# Binder replacements along the strand edge of an HK97 gp10 family phage protein

A helix-borne phenylalanine sat in the middle of this site on an HK97 gp10 family phage protein, on a hydrophobic surface bordered by an exposed strand edge. The starting design was a 66-residue minibinder that laid two strands across it. All structures here, and every gain, loss or neutral effect, were computational estimates rather than measurements.

Target sequence: MRLEISAGDDVLKRFGNRLAAAAERAPTAMARALNHESDKARTQIKRSLAQITGIKPSMISVGFSTRRATASNLTYEFRQRGSETNLNLFRARQGARGVSAAPWNVRRVFPGTFMVPAYGNKVYERSGDKRFPLSPLYGPNLAREIVKGEPRAAFEAIPLRLAARVAHELDFMGL

Starting binder: MFFVIAVLSVKDGGEPKAIVRIMPEEEVERILEKYLSNKDEDMDEEDRQLVKEALKKYLEYLKKKQ

Predicted complex (target, then binder):
């Protein structure tokens, strides 16, 4: 974004004062714009991940951590924790024939599987005829899904909206 | 002039990380100059992805100017 100056000695002096004020306040406006557009995208990402995977929105939110931009550090960052998603995250319920869960938002029964309270109600199955070791069951991988499709598109939309948002923030400040 | 650099990546089997950064043109030029001149072998993958994205945006900008 670039500020322009036009002709006239009096006009240049008035613009000079406004340009100095804008330059002083520009980092704050950029941080506000960055946080605004990135927060919106992060919310869209969480929502689309929930729809795609079948994981409860609250469980998706628990895995997100965010560092917002400041005037002195114009970087917005978020991470999604936990690439392994045990089947219990997909609205799992213990049934007589196996665990019922909705990975990919399609409910089905997983025969011969069970939830283990001692392991946080995670879903397991036995390997063949052996009692142990137990084999954990997983649903859709969040790390794989966030980098493509709707979640990725929401992220990629951020740069497209920032210039207009910065201008809006400067205008809101009276600049 | 300012550039918006946006990177969404997953480290080797790890957690996905998203970064959106506003960088003045002078910063982009300094980073590219260092990258082309000395090639920082200690640069971690996160920073390498930022440099790659910055380079793409800057080259696109130069192509528009001819």

That phenylalanine was F155, and the binder's A6, L8, A18 and V20 gathered around it. The binder's second strand paired with the target backbone at L74, Y76, F78 and Q80. Each candidate was built on and compared with the reference, the best design up to then.

## P16G + K17V + V20I

The predicted effect of P16G + K17V + V20I was positive. Binder I20 kept valine's contacts with target L34, F155 and I158, perhaps filling the space better. G16 gave up proline's packing and V17 the salt bridge to target E77, while binder G14 gained a backbone hydrogen bond to G82. No replacement could be credited alone, and the candidate became the reference.

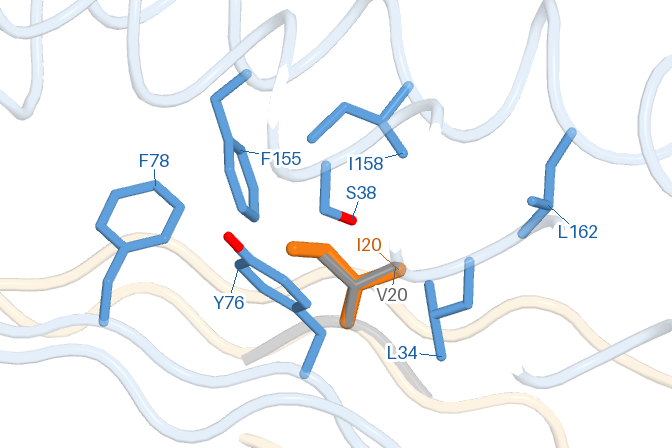
V20I near target L34, F155 and I158, with the old side chain gray, the new one orange and target residues blue. These views use one predicted model apiece and draw its polar contacts as dashes; the text goes by what most predictions agree on, which may be fewer bonds.

## G16L + A18Y

G16L + A18Y gave a predicted loss. Both larger side chains reached target I146, and binder L16 also met A143 and V147, but G14's hydrogen bond to target G82 disappeared. The added bulk may have crowded the paired strands.

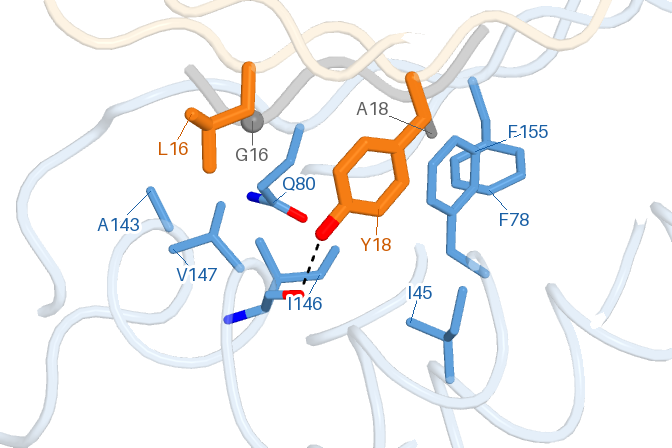
A18Y and G16L beside target F78, A143, I146 and F155.

## G14Y + A18D + I20Y

G14Y + A18D + I20Y was strongly disfavored by the calculation, which yielded no reliable binding geometry. Binder A18 had rested against target F78 and F155, where a carboxylate would be costly to bury, and tyrosine may have overfilled I20's pocket.

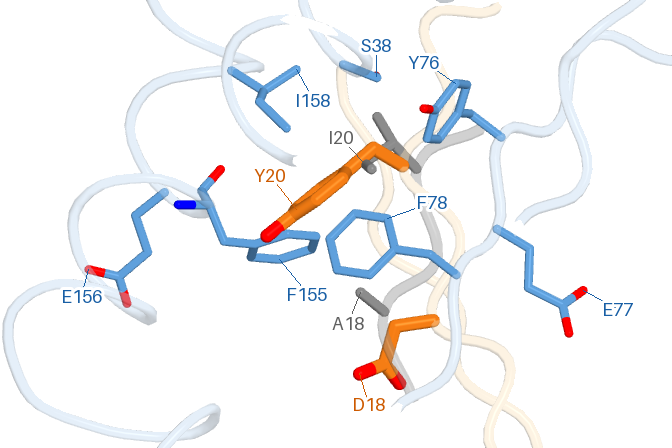
I20Y and A18D overlaid on the earlier pose, near target Y76, F78 and F155.

## G14P + E15K + V17F + R21V

G14P + E15K + V17F + R21V was predicted to weaken binding. The binder strand slipped register: F17 now paired with target Q80 and V21 with Y76, roles previously held by positions 16 and 20. F17 packed extensively against target F64, F78 and I146, evidently without compensating for the rearrangement.

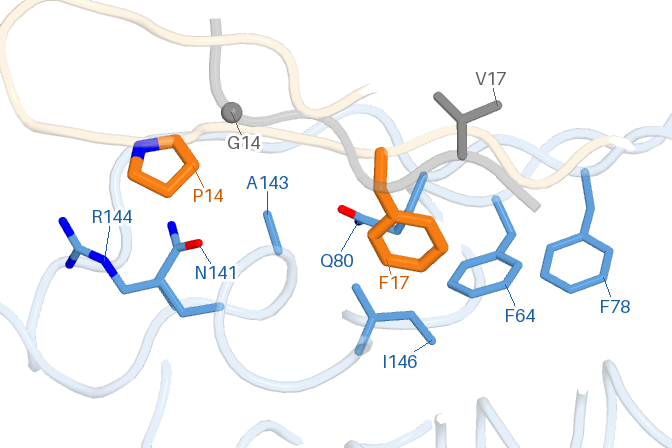
V17F and G14P among target F64, F78, A143 and I146.

## V7W + L8D + E15I

V7W + L8D + E15I brought a large predicted loss. The pose shifted, and binder W7 lay against the target's first residues. D8 lacked leucine's packing on target R152 and F155, and I15 lacked the salt bridge to R79. Placing charge at a hydrophobic position was a plausible cause.

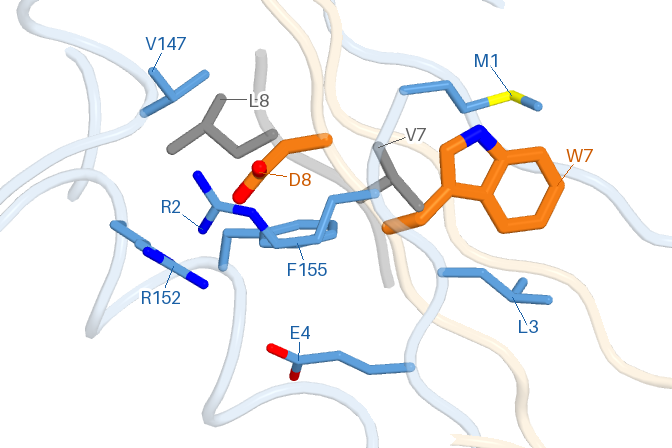
L8D and V7W with target R2, L3, V147 and F155.

## F2Y + V28L + V51G + K57V

The calculation favored F2Y + V28L + V51G + K57V. Binder Y2 stayed on target M30 and gained a backbone hydrogen bond to L3. Of the helix replacements, V57 grazed target M1, while L28 and G51 made no lasting contact. The source of the gain was unresolved, and all four were carried into the new reference.

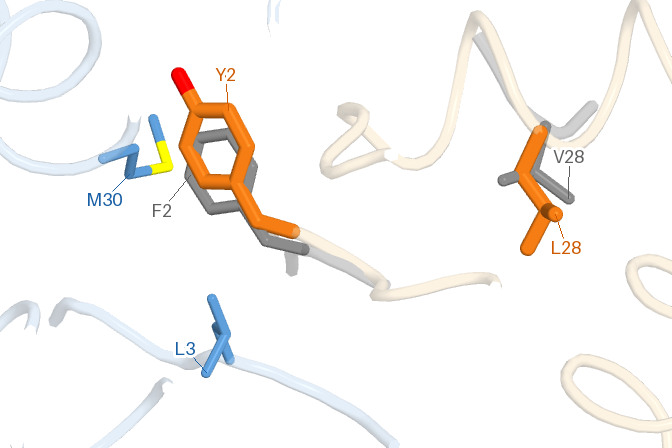
F2Y and V28L, shown with target L3 and M30.

## L8M + G16A

L8M + G16A was predicted to be tolerated, leaving the reference unchanged. Binder M8 kept leucine's partners and extended to target F78 and I146, while A16 touched A143. These modest nonpolar additions seemed to fit without offering an advantage.

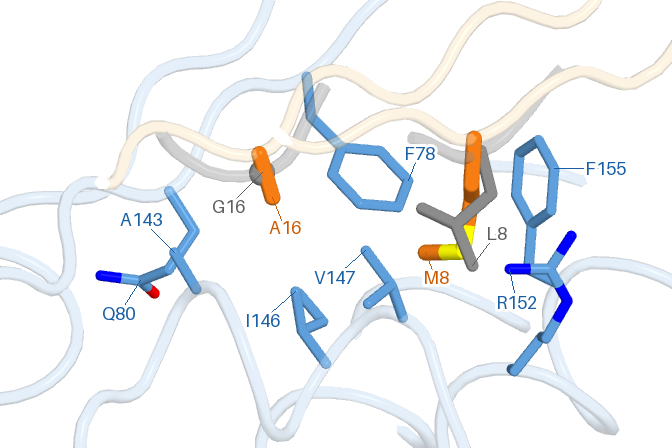
L8M and G16A near target F78, A143, I146 and F155.

## Y2S + V17I + I20W + E46N

For Y2S + V17I + I20W + E46N, the predicted effect was strongly negative. In a different pose, binder W20 left the pocket by target L34 and paired with F78 instead of Y76, suggesting that the indole was too large. S2 lost target M30, I17 moved to R81, and N46 lost the salt bridge to R79.

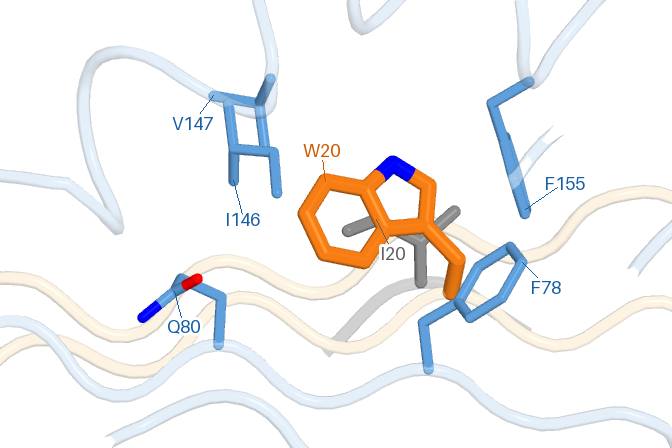
I20W near target F78, I146 and F155, with the old binder overlaid on the new pose.

## G16A + V17K

G16A + V17K made no appreciable difference to predicted binding and was not kept. Binder A16 again touched target A143. K17 restored the salt bridge to target E77 but also approached the positive R79, so attraction and repulsion may have cancelled.

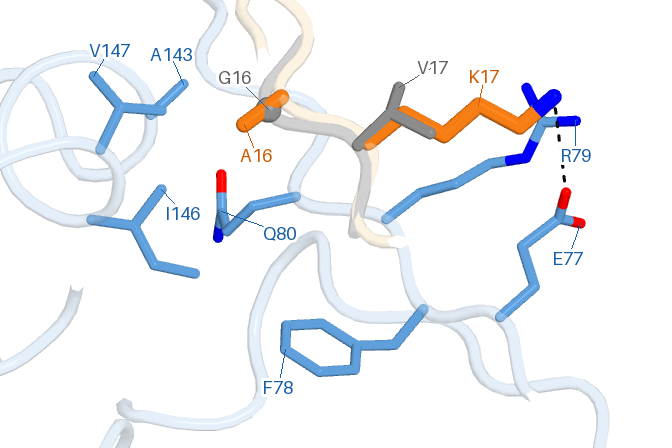
G16A and V17K beside target E77, R79 and A143.

## Y2F + L8K + I22E

Y2F + L8K + I22E was predicted to be severely damaging, and no dependable complex emerged. Binder I22 had nestled among target L3, M30, L34, L74 and L162, and L8 against V147 and F155. Charging both hydrophobic positions was a likelier cause than removing a hydroxyl at position 2.

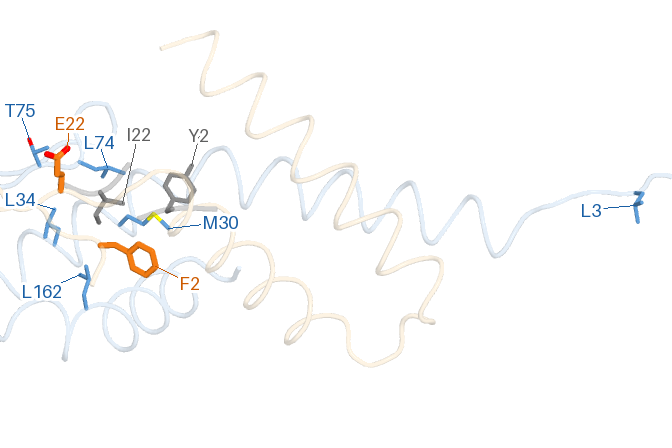
I22E and Y2F with target L3, M30, L34 and L162.

## E15W + A18W + I20V + I22K

With E15W + A18W + I20V + I22K came a steep predicted loss, and the binder could not be placed with confidence. Lysine again put charge at binder position 22, and tryptophan probably exceeded the room A18 had against target F78 and F155. Their individual effects could not be separated.

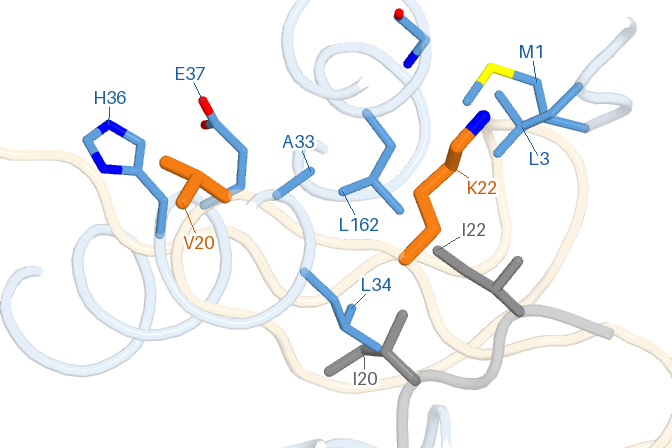
I20V and I22K overlaid on the earlier pose, near target L3, L34 and L162.

## V7A + L8I

The predicted effect of V7A + L8I was neutral, so the reference stood. Binder I8 met target V147, R152 and F155 as leucine had, and position 7 still only skimmed F155. Hydrophobicity seemed to matter more than exact shape at position 8.

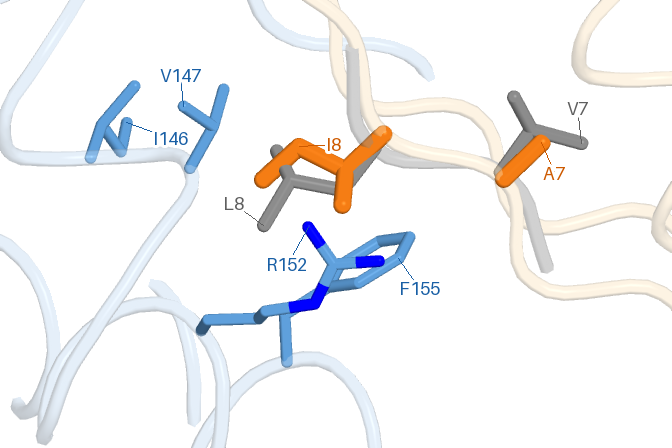
L8I and V7A beside target V147, R152 and F155.

## Y2V + E46H + Y61L

Y2V + E46H + Y61L was disfavored by the calculation. Binder V2 scarcely reached target M30 and lost the backbone bond to L3. H46 gave up the R79 salt bridge, and L61 the packing on target R2. These peripheral contacts probably mattered collectively.

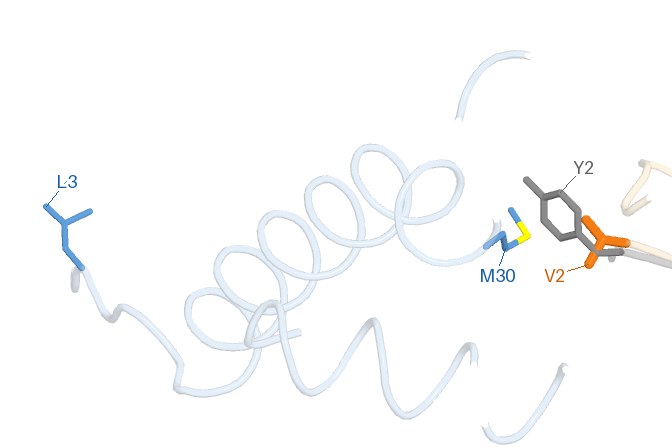
Y2V next to target L3 and M30.

## V7T + S9H

V7T + S9H was predicted to strengthen binding and became the reference. Binder positions 7 and 9 only brushed target F155 and V147, respectively, both before and after, so their contacts did not explain the gain.

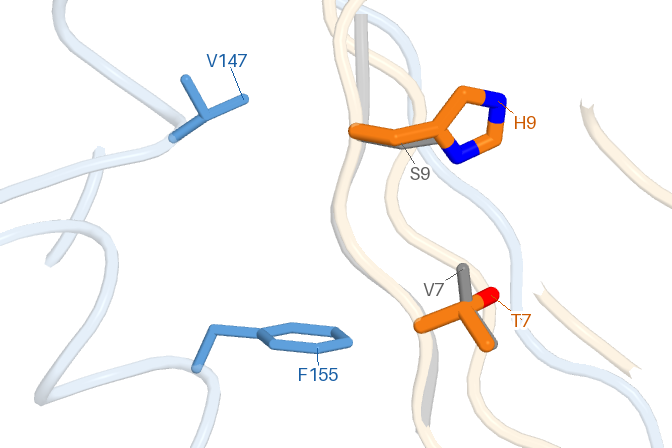
V7T and S9H with target V147 and F155.

## Y2F + L8M

Y2F + L8M left predicted binding essentially level and was not adopted. Binder F2 retained target M30 and the backbone bond to L3, suggesting that the hydroxyl was dispensable. M8 kept leucine's packing, though not its hydrogen bond to target R152.

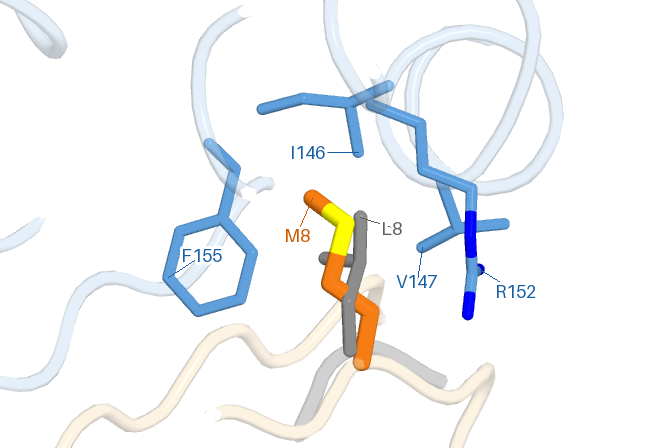
L8M near target V147, R152 and F155.

## V4A + A6V + V17R + R21Y

V4A + A6V + V17R + R21Y produced neither a predicted gain nor a loss, and the reference remained. Binder A4 lost target M1, L3 and L162, while V6 added E156 and P159, perhaps an even trade. R17 paired with target E77 but neared R79, and Y21 stayed on T75.

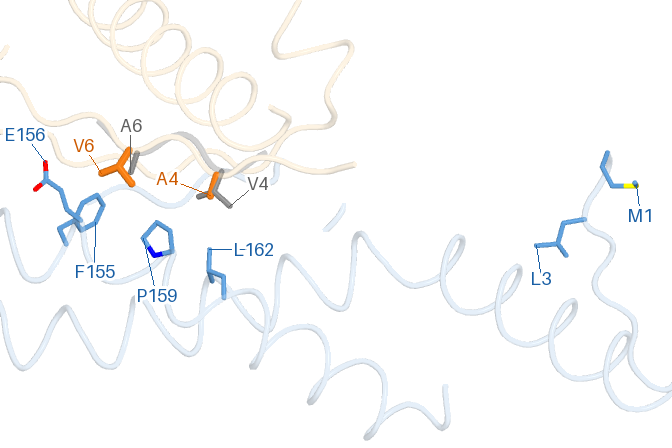
V4A and A6V among target L3, F155, P159 and L162.

## H9N + A18G + I20V + K65R

The predicted effect of H9N + A18G + I20V + K65R was negative. Binder G18 lost alanine's packing on target F78 and F155, and V20 lost packing on Y76, although both kept their backbone bonds. N9 and R65 changed little in contact, so an underfilled core seemed the likeliest explanation.

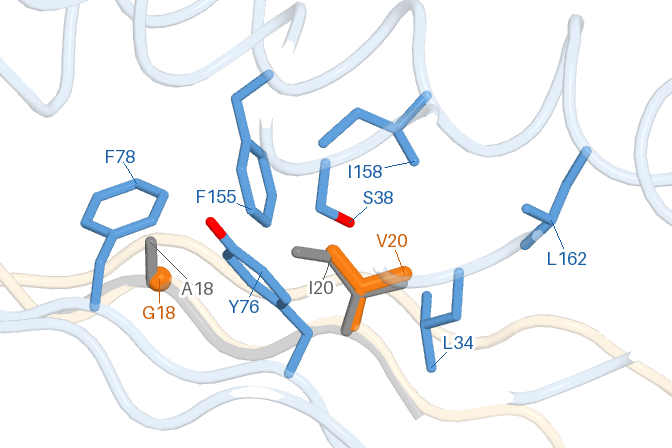
I20V and A18G near target L34, Y76, F78 and F155.

## M1E + F3M + E15K

M1E + F3M + E15K resulted in a predicted loss. Binder K15 turned a salt bridge with target R79 into a like-charge encounter, which may have been responsible. Binder E1 gained a salt bridge to target R2 but sat near the target's E4, while M3 still packed on R2.

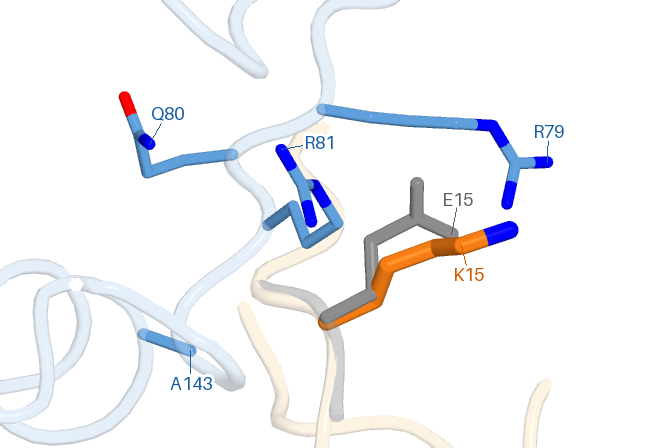
E15K beside target R79, Q80 and R81.

## What the target wants from a binder

The best design was the V7T + S9H candidate, which also carried P16G + K17V + V20I and F2Y + V28L + V51G + K57V. Its modelled interface was confident, and its predicted binding was far better than the starting design's.

Final binder: MYFVIATLHVKDGGEGVAIIRIMPEEELERILEKYLSNKDEDMDEEDRQLGKEALKVYLEYLKKKQ

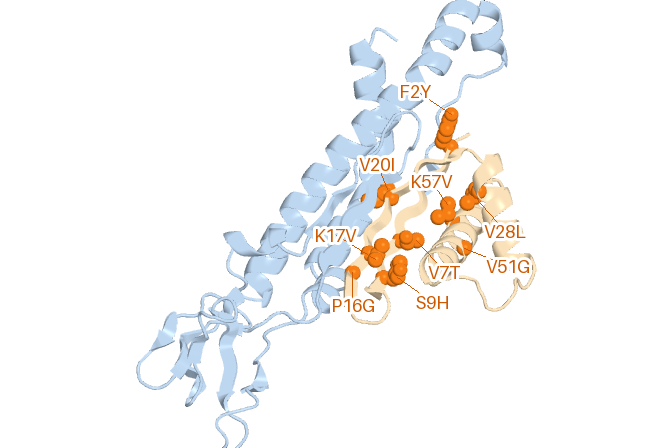
The final complex, with the target pale blue, the binder pale orange and side chains differing from the start as orange spheres.

The predictions favored a strand held in register, with binder positions 16, 18, 20 and 22 bonded to the backbone of target Q80, F78, Y76 and L74. The preferred side chains were glycine or alanine at 16, alanine at 18 against target F78 and F155, and isoleucine at 20 and 22 on the surface around target L34. On the binder's first strand, leucine, isoleucine or methionine suited position 8, and an aromatic ring suited position 2 over target M30.

At the margin, the calculations leaned toward glutamate at binder position 15, near target R79, while position 17 accepted valine, lysine or arginine. They disfavored candidates with charge at 8, 18 or 22, aromatic bulk at 18 or 20, or lysine at 15. Because replacements always came in groups, these preferences were inferences, but extra contacts alone repeatedly failed to improve predicted binding.